Interviewer: What is the target, and what binds it in the model?

Designer: It is a methyltransferase FkbM domain-containing protein from Chryseobacterium, possibly just one domain, paired with an antibody Fv.

Interviewer: The target sequence is: MKIDVEGYEAVVILGNKEIILKNRPVIFSEYDRQWISEEGSYTPDDLFNFFNDNKFEIYSRVHNKVIQKSDFPNVFQDNWIIKPINVELN

The starting antibody is: VH: EVQLVESGGGLVQPGGSLRLSCAASGLSFSDSSSRWVRQAPGKGLEWVSLISSLGVPYYADSVKGRFIISRHNSKNILYLQMNSLRAEDTAVYFCARAVLSQKKIVWGQGTAVTVSA VL: DIQLTQSPSFLSASVGDRVTITCRASQGINKLLAWYQQKPGRAPKLLIYAASNLQSGVPSRFSGSGSGTVFTLTISSLQPEDFATYYCQQTQEFPRTFGQGTKLEIK

A model of the two together, with the target as the first chain:
């Protein structure tokens, strides 16, 4: 799933929670904290917490790492690769 | 090109009501975040209200409970219903839209509201 | 609510001068601060968003910096068209708030 909507990404992602939780896709998304805030439907934290709370990891291409909650206040403009975290039960 | 035109301003007595309108061309409200900003004569800018692309409204404390922001999507008109008006509501009211795909904000030219006995 | 306080409130300068305007927030707002320019009788114009991002079409003599609670707008070489009132605005939380403004006049 590729999301390239510049500031509208929170609306697209959080408007499709059921599909994302059911299908658990890899998501490629732009992230822009200022313009998510300018849009106003959701906070940047709402977007981060959705993935963080539902067993996804967010790889930041700007910071070149998987971001943690402590990193998130310093993430402003980025390109994210969002992957489900799988627990092997074999 | 996106253009915004405000209307509905005028002279009104304290306790009265007015409805401001902001007509847009070239952009859908569902693809933008819309707001009202006011400026009293000789004073600075004051943020008044915002309605998000999903229709979620927010208000400044000074207008909460008296003003209602709304929109008509198919007519592409933003509204500000102003009730229980006070002298301190006297201002030029600007509408604006955040055009998210272009990372810009488009402004109208403003409509004047005067609240005076 | 987050208060924004600008300094100076009034500035007189000459064409070619370098000017700096400061905005101080009453609490941390990360980099969620915008700068606007307004000329008399006109709507505001966005110059800088996210503290330091230059809006498309804005001359490169404008720059912004800061994070947390203290932010600056700098004009490196003042031009005649830059005489206006400048406002900061925070977008960290609702309600949004503006600074009181800085009027920049020609000397």
């Amino acid at each position: 799933m590729k999301i390239d909507v510049e500031g509208y990404e929170a609306v697209v992602i959080l408007g499709n929670k059921e599909i994302i939780l059911k299908n658990r896709p890899v998501i490629f998304s732009e992230y822009d904290r200022q313009w998510i805030s300018e849009e106003g439907s959701y906070t940047p934290d709402d977007l981060f917490n959705f993935f963080n709370d539902n067993k996804f990891e967010i790889y930041s291409r700007v910071h070149n790492k998987v971001i943690q909650k402590s990193d998130f206040p310093n993430v402003f403009q980025d390109n994210w690769i969002i992957k489900p975290i799988n627990v092997e039960l074999n | 090109e996106v253009q915004l035109v405000e209307s509905g301003g005028g002279l009104v007595q304290p306790g009265g009501s007015l409805r401001l309108s902001c007509a847009a061309s070239g952009l859908s409200f569902s693809d933008s975040s819309s707001r009202w900003v006011r400026q009293a004569p000789g004073k600075g800018l004051e943020w008044v209200s915002l309605i998000s692309s999903l229709g979620v409204p927010y208000y400044a404390d000074s207008v909460k409970g008296r003003f209602i922001i709304s929109r008509h999507n198919s007519k592409n008109i933003l509204y500000l219903q102003m009730n229980s008006l006070r002298a301190e509501d006297t201002a030029v009211y600007f509408c604006a839209r955040a055009v998210l795909s272009q990372k810009k904000i488009v402004w109208g030219q403003g409509t004047a509201v005067t609240v005076s006995a | 609510d987050i208060q924004l306080t600008q300094s100076p409130s009034f500035l007189s300068a000459s064409v070619g001068d370098r000017v700096t305007i400061t905005c101080r927030a009453s609490q941390g707002i990360n980099k969620l601060l915008a700068w606007y320019q307004q000329k008399p009788g006109r709507a505001p114009k966005l110059l800088i968003y996210a503290a330091s991002n230059l809006q498309s079409g804005v001359p490169s003599r404008f720059s912004g910096s800061g994070s947390g609670t203290v932010f600056t707008l700098t004009i490196s070489s003042l031009q005649p068209e830059d005489f206006a009132t400048y406002y900061c605005q925070q977008t960290q939380e609702f309600p949004r708030t503006f600074g009181q403004g800085t009027k920049l006049e020609i000397k």

Where do they meet?

Designer: Around the target's helical residues R33 to E39, the adjoining loop from G40 to Y42, and patches near Y8 and F76. Numbering runs sequentially along each chain; antibody residues carry VH or VL, and bare residue names belong to the target. All structures and binding effects here are computed predictions, not experimental findings.

Interviewer: With the start as the baseline, what do VH L54->F and VL A50->V do?

Designer: They give a large predicted loss. In the baseline, VH L54 in CDR-H2 rests against V11, S41 and Y42, while VL A50 in CDR-L2 hydrogen-bonds to Q34 through its backbone. Both replacements add bulk, but the variant has no reliable modelled pose to explain the loss.

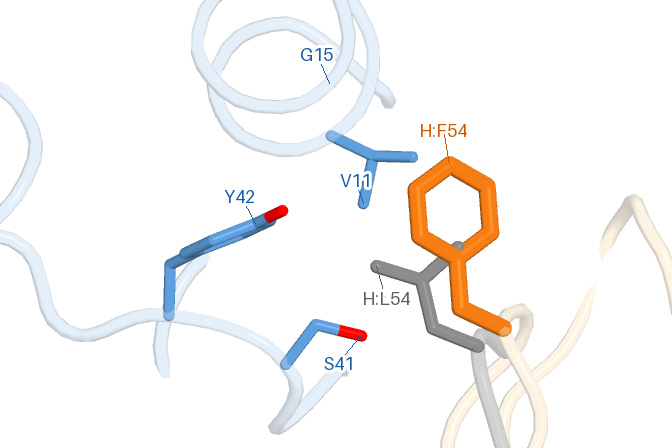
VH L54->F near target V11, S41 and Y42, with the old side chain gray, the new one orange and target residues blue. Each close-up shows one of several predicted models, with close polar atoms joined by dashes; the text counts only contacts that most of the models share.

Interviewer: What about VH S52->H with VL N53->G?

Designer: The calculation strongly disfavors them. VH S52 lies against E39, G40 and S41, hydrogen-bonding to S41, and VL N53 bonds to Q77. Histidine may crowd the loop and glycine has no side chain to bond with, though the new pose is too uncertain to tell.

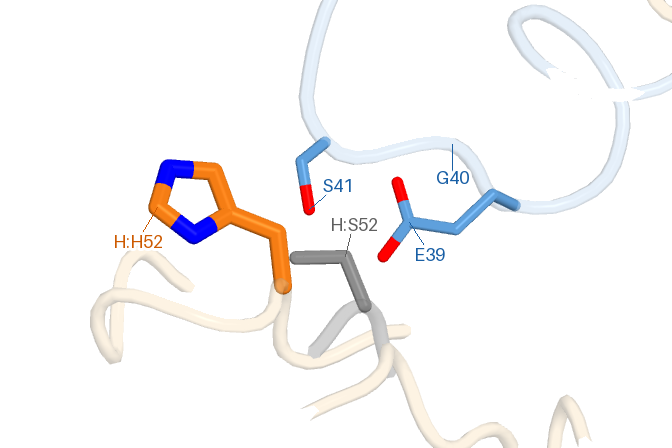
VH S52->H beside target E39, G40 and S41.

Interviewer: And VH S30->K with VH K103->F?

Designer: These are predicted to impair binding. VH position 30 loses its backbone hydrogen bond to Y8. In CDR-H3, phenylalanine keeps the lysine's contact with W35 and reaches E6, but gives up the salt bridge to D32. The added packing apparently cannot repay the lost polar bonds.

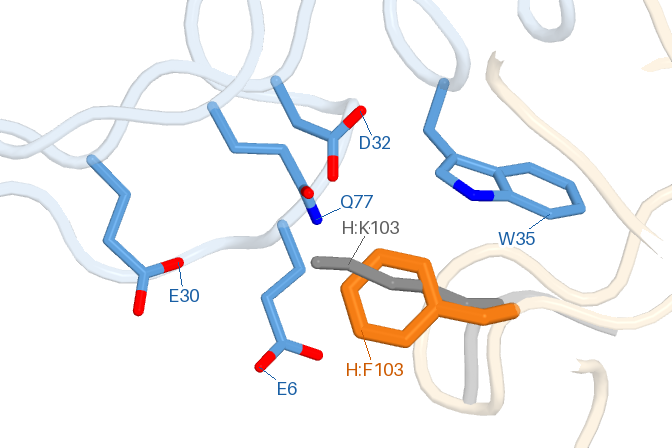
VH K103->F among target E6, D32 and W35.

Interviewer: How do VH S33->F and VH S52->G fare?

Designer: They are expected to hurt badly. VH S33 in CDR-H1 hydrogen-bonds to the backbone of E38 and E39, and VH S52 to S41. Both hydroxyls disappear, a plausible cause, but no dependable pose emerges.

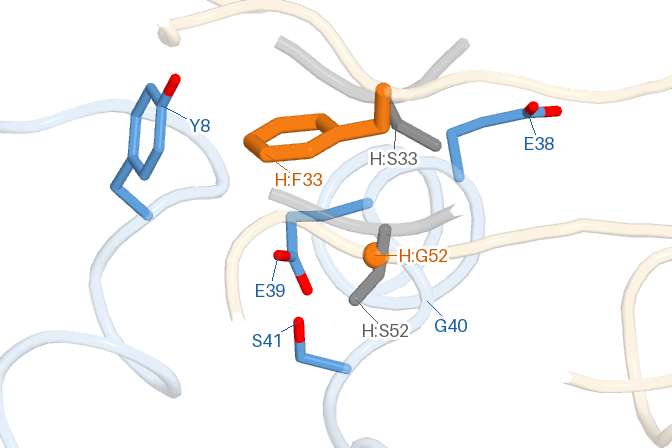
VH S33->F and VH S52->G near target E38, E39 and S41.

Interviewer: Suppose we combine VH I105->Y, VL N53->L and VL R96->N?

Designer: Predicted binding is about unchanged, so the baseline stays. The tyrosine keeps the CDR-H3 contact with W35 and adds a hydrogen bond to E38. Meanwhile, VL position 53 loses its bond to Q77, and VL position 96 its bond to the S37 backbone. These changes may cancel.

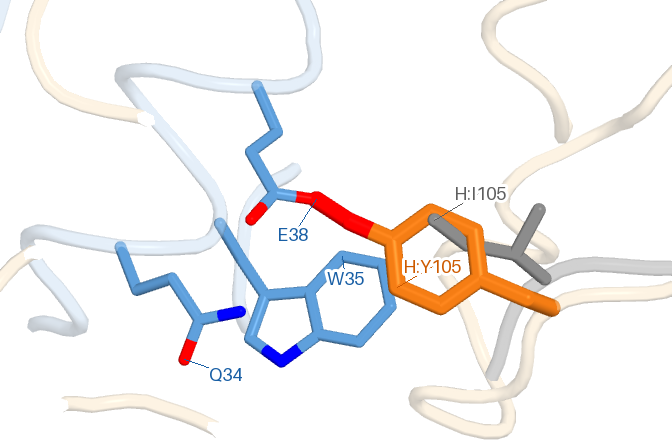
VH I105->Y beside target W35 and E38.

Interviewer: What happens with VH S33->I, VH K104->N and VL L32->F?

Designer: A large predicted loss follows. Isoleucine still touches E39 but cannot make the serine's bonds to the target backbone, and nearby VH R35 loses its bond to the E38 backbone. VH position 104 only grazes W35 either way. The phenylalanine in CDR-L1 adds F76 to its contacts with R33 and Q34, so I suspect the broken hydrogen bonds.

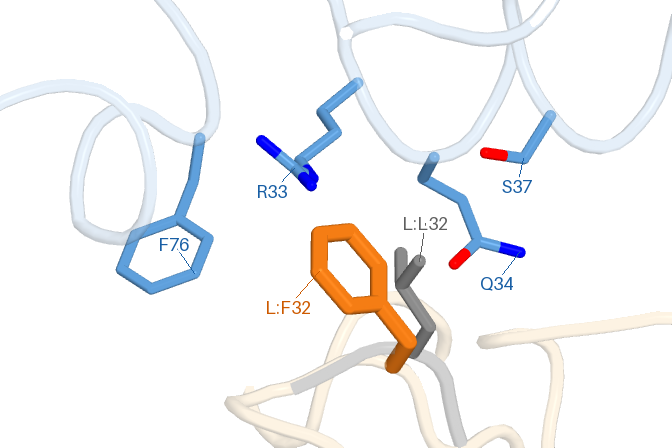
VL L32->F near target R33, Q34 and F76.

Interviewer: And VH A98->L with VL L32->S?

Designer: This variant is predicted to improve binding and becomes the baseline. In CDR-H3, alanine hardly reaches the target, whereas leucine nestles against W35, E38 and E39, and VH L100 now meets W35 too. The serine gives up packing against R33 and Q34. Filling space beside the helix probably drives the gain, although the mutations come together.

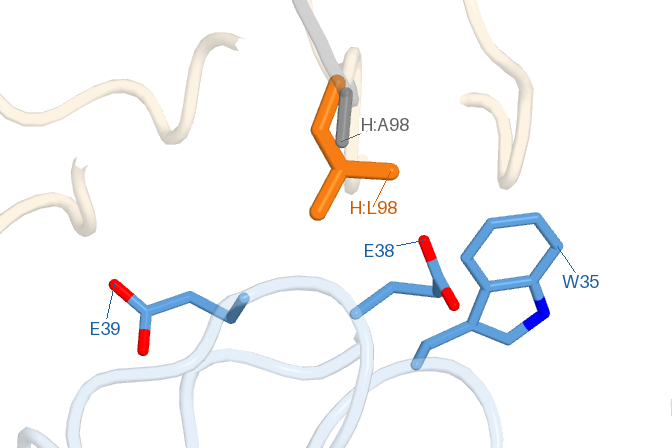
VH A98->L beside target W35, E38 and E39.

Interviewer: From there, what do VL Q55->I and VL T91->Y do?

Designer: They are strongly disfavored by the calculation. VL position 55 loses a faint contact with W35. The CDR-L3 tyrosine keeps the threonine's bond to Q34 and reaches S37, but VL R96 loses a salt bridge to E38 and framework residue VL L46 leaves W35. The large ring may displace its neighbors.

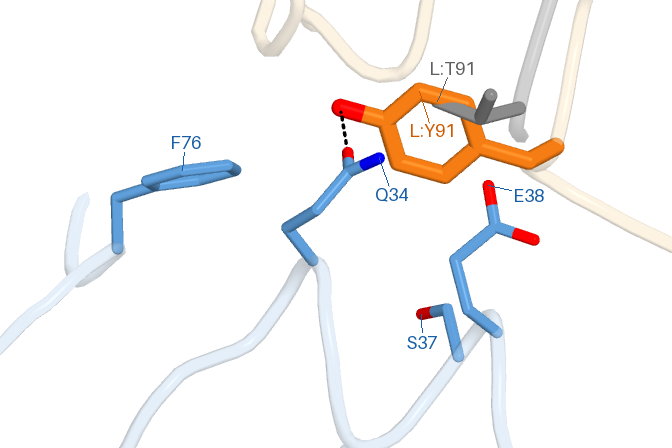
VL T91->Y near target Q34, S37 and E38.

Interviewer: How about VH D31->E and VH V56->D?

Designer: The pair is expected to hurt. VH position 31 loses its backbone hydrogen bond to Y8. In CDR-H2, the aspartate only brushes S41, much as valine brushed G40. It also brings negative charge toward an acidic site, which may contribute.

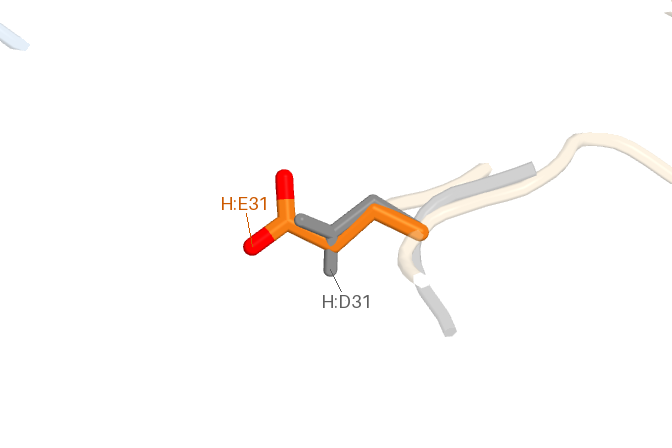
VH D31->E, with no target residue close enough to be drawn.

Interviewer: What comes of VH L98->M with VL A50->H?

Designer: A predicted loss. Methionine touches the same residues as leucine, and histidine turns slight contacts into packing against R33, Q34 and F76, with a bond to the Q34 backbone. However, VH L100, VL L46 and VL Y49 all lose W35. Holding that tryptophan may matter more than the new contacts.

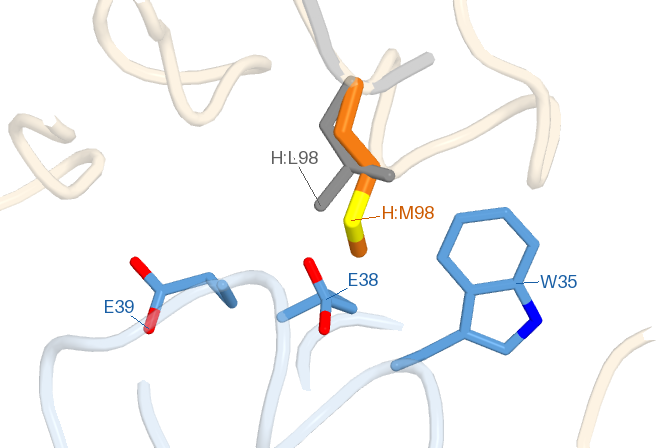
VH L98->M beside target W35, E38 and E39.

Interviewer: And VH S101->D, VH K103->R and VL R96->L?

Designer: Together they are predicted to impair binding. VH R103 keeps D32 and W35 and adds a salt bridge to E30. But the CDR-L3 leucine forfeits the arginine's bonds to S37 and E38, and the aspartate sits near acidic E6. Charge may be responsible, though VL R96 was dispensable in an earlier combination.

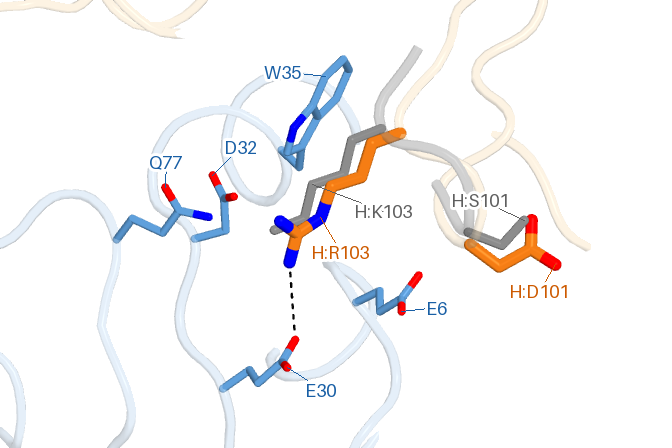
VH K103->R and VH S101->D near target E6, E30, D32 and W35.

Interviewer: What about VH S28->T, VH P57->T and VL S32->L?

Designer: The calculation favors them, and all three enter the baseline. Neither VH position has a lasting target contact, before or after. The restored VL leucine lies against R33 and F76, where serine only skimmed F76. That packing is the visible explanation, but the threonines could act indirectly.

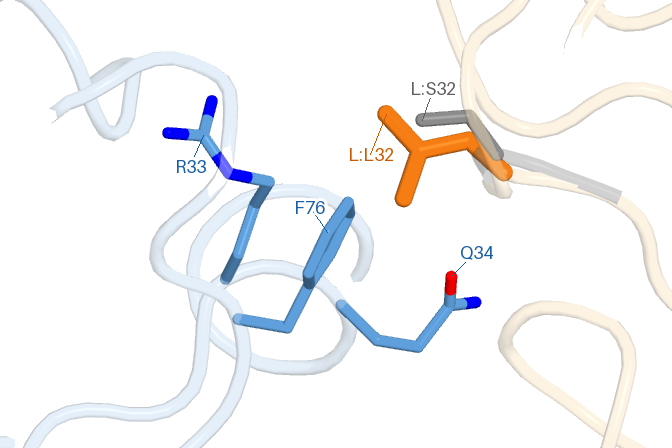
VL S32->L near target R33, Q34 and F76.

Interviewer: How do VH V56->Y and VL F94->T compare with that?

Designer: They bring a predicted loss. Tyrosine makes firmer contact with S41 than valine, but neighboring VH Y58 stops packing against G40. Threonine loses the phenylalanine's light touch on S37, and VL L46 leaves W35. Contacts also form elsewhere, so the cause is unclear.

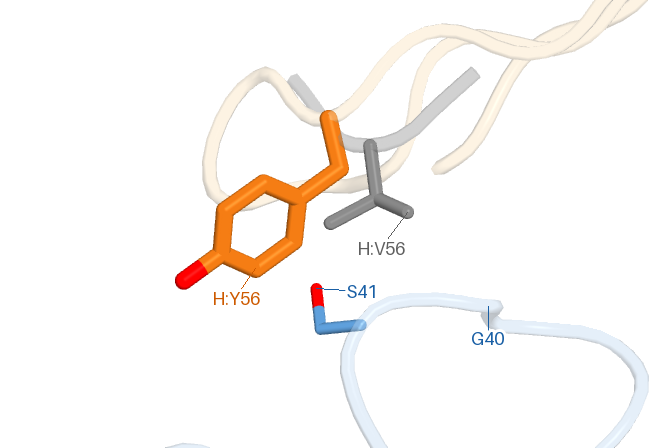
VH V56->Y beside target G40 and S41.

Interviewer: And VL N30->H, VL L32->E and VL F94->H?

Designer: The prediction is essentially level, and the baseline stands. In CDR-L1, VL H30 touches P73 but lacks the asparagine's bond to its backbone, and both mutated positions lose F76. In exchange, VL E32 forms a salt bridge with R33, and in CDR-L3, VL H94 bonds to the S37 backbone. It looks like an even trade.

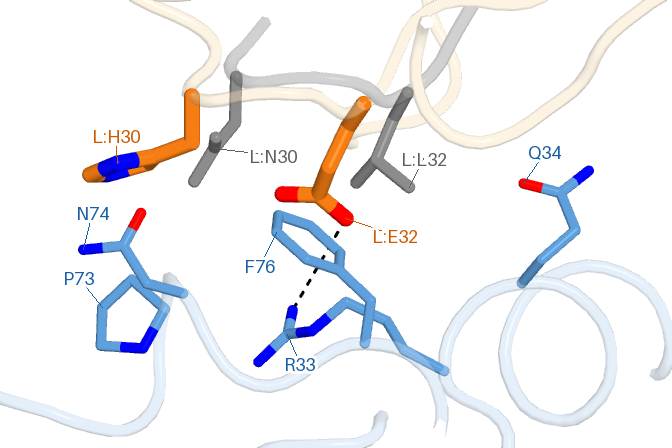
VL N30->H and VL L32->E near target R33, P73 and F76.

Interviewer: What do VH D31->N and VL F94->Y do?

Designer: They yield a predicted gain and join the baseline. Tyrosine keeps the ring and adds a hydroxyl, forming hydrogen bonds to the backbone of S37 and E38. Packing also appears between VH I105 and W35, and between VH S101 and E6. The new bonds likely help. VH position 31 has no stable contact either way, though removing its charge could help too.

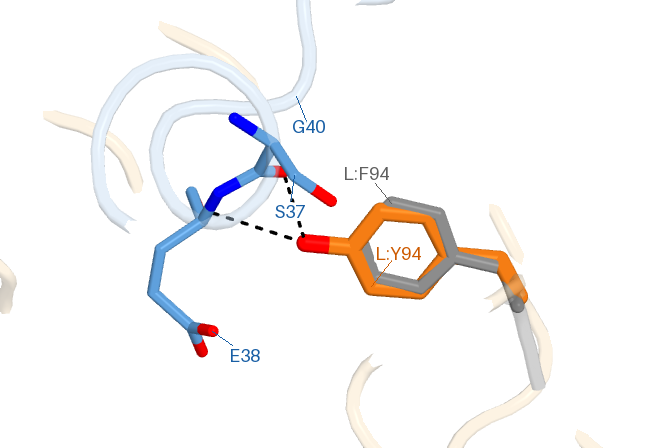
VL F94->Y near target S37, E38 and G40.

Interviewer: What about VH V56->D, VH L100->M and VH K103->E?

Designer: These are predicted to impair binding severely. Glutamate replaces the salt bridge to D32 with two negative charges close together, the likeliest cause. Aspartate loosens the valine's contact with S41, while methionine keeps the leucine's contacts with G7, Y8, W35 and E39.

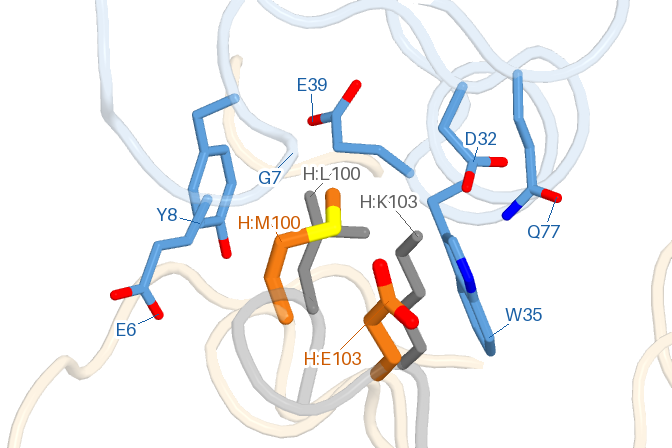
VH L100->M and VH K103->E near target Y8, D32, W35 and E39.

Interviewer: And VH S53->N with VH L54->F?

Designer: The calculation disfavors this CDR-H2 pair. Asparagine keeps the backbone bond to E39 but loses the one from the serine side chain. Phenylalanine meets V11, S41 and Y42 just as leucine does. The missing bond may explain it, but both variants containing VH F54 are predicted losses, so its bulk is also suspect.

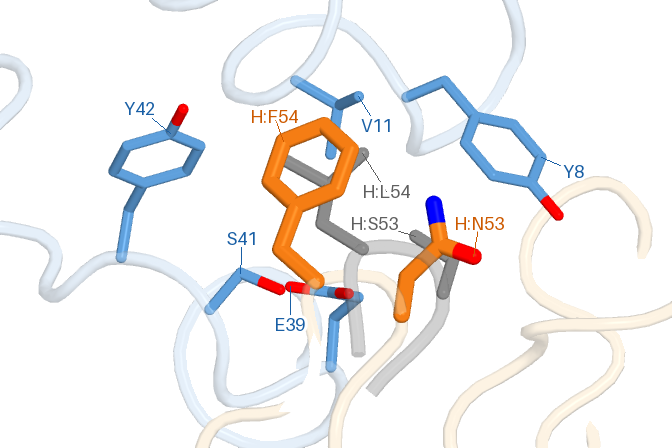
VH S53->N and VH L54->F near target V11, E39, S41 and Y42.

Interviewer: How about VH S33->G, VH S101->Y and VL R96->Q?

Designer: They are expected to hurt considerably. Glycine loses the serine's bonds to the backbone of E38 and E39, and glutamine loses the arginine's bond to S37 and salt bridge to E38. Tyrosine contacts V5 instead of E6. Weakening the hold on the helix end from both chains probably accounts for much of this.

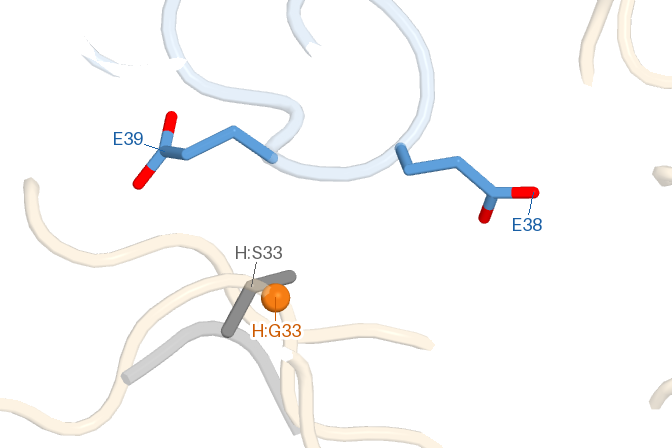
VH S33->G beside target E38 and E39.

Interviewer: Which design comes out best overall?

Designer: The one carrying VH S28->T, VH D31->N, VH P57->T, VH A98->L and VL F94->Y. It has a confidently modelled interface and a large predicted gain over the start.

Its sequence is: VH: EVQLVESGGGLVQPGGSLRLSCAASGLTFSNSSSRWVRQAPGKGLEWVSLISSLGVTYYADSVKGRFIISRHNSKNILYLQMNSLRAEDTAVYFCARLVLSQKKIVWGQGTAVTVSA VL: DIQLTQSPSFLSASVGDRVTITCRASQGINKLLAWYQQKPGRAPKLLIYAASNLQSGVPSRFSGSGSGTVFTLTISSLQPEDFATYYCQQTQEYPRTFGQGTKLEIK

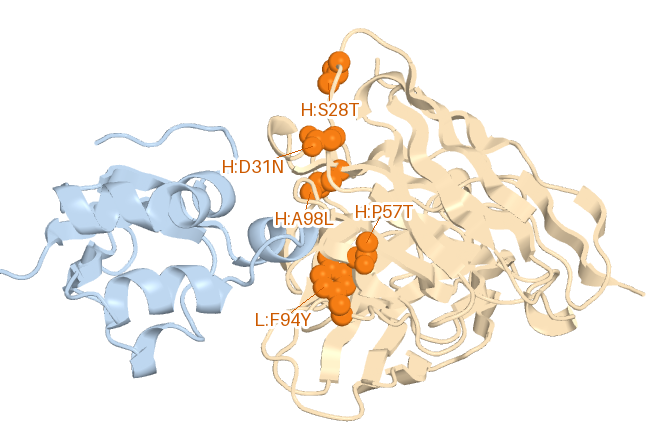
The whole final complex, with the target pale blue, the antibody pale orange and side chains that differ from the start as orange spheres.

Interviewer: So what does this target want from a binder?

Designer: The predictions favor small hydroxyl side chains at VH S33, VH S52 and VH S53, bonding to the stretch from E38 to S41, with VL Y94 reaching the backbone of S37 and E38. They favor hydrophobic packing around W35 from VH L98, VH L100, VH I105, VL L46 and VL Y49, plus leucine at VH position 54 against V11 and Y42. Positive charge suits the acidic residues: VH K103 for D32, and VH R35 and VL R96 for E38. Beside R33, VL position 32 can take leucine or, in one combination, glutamate.

The calculations argue against replacing those serines, putting acids near the target's acids, or adding bulk that costs contacts with W35. Since every variant combines mutations, each of these preferences is an inference.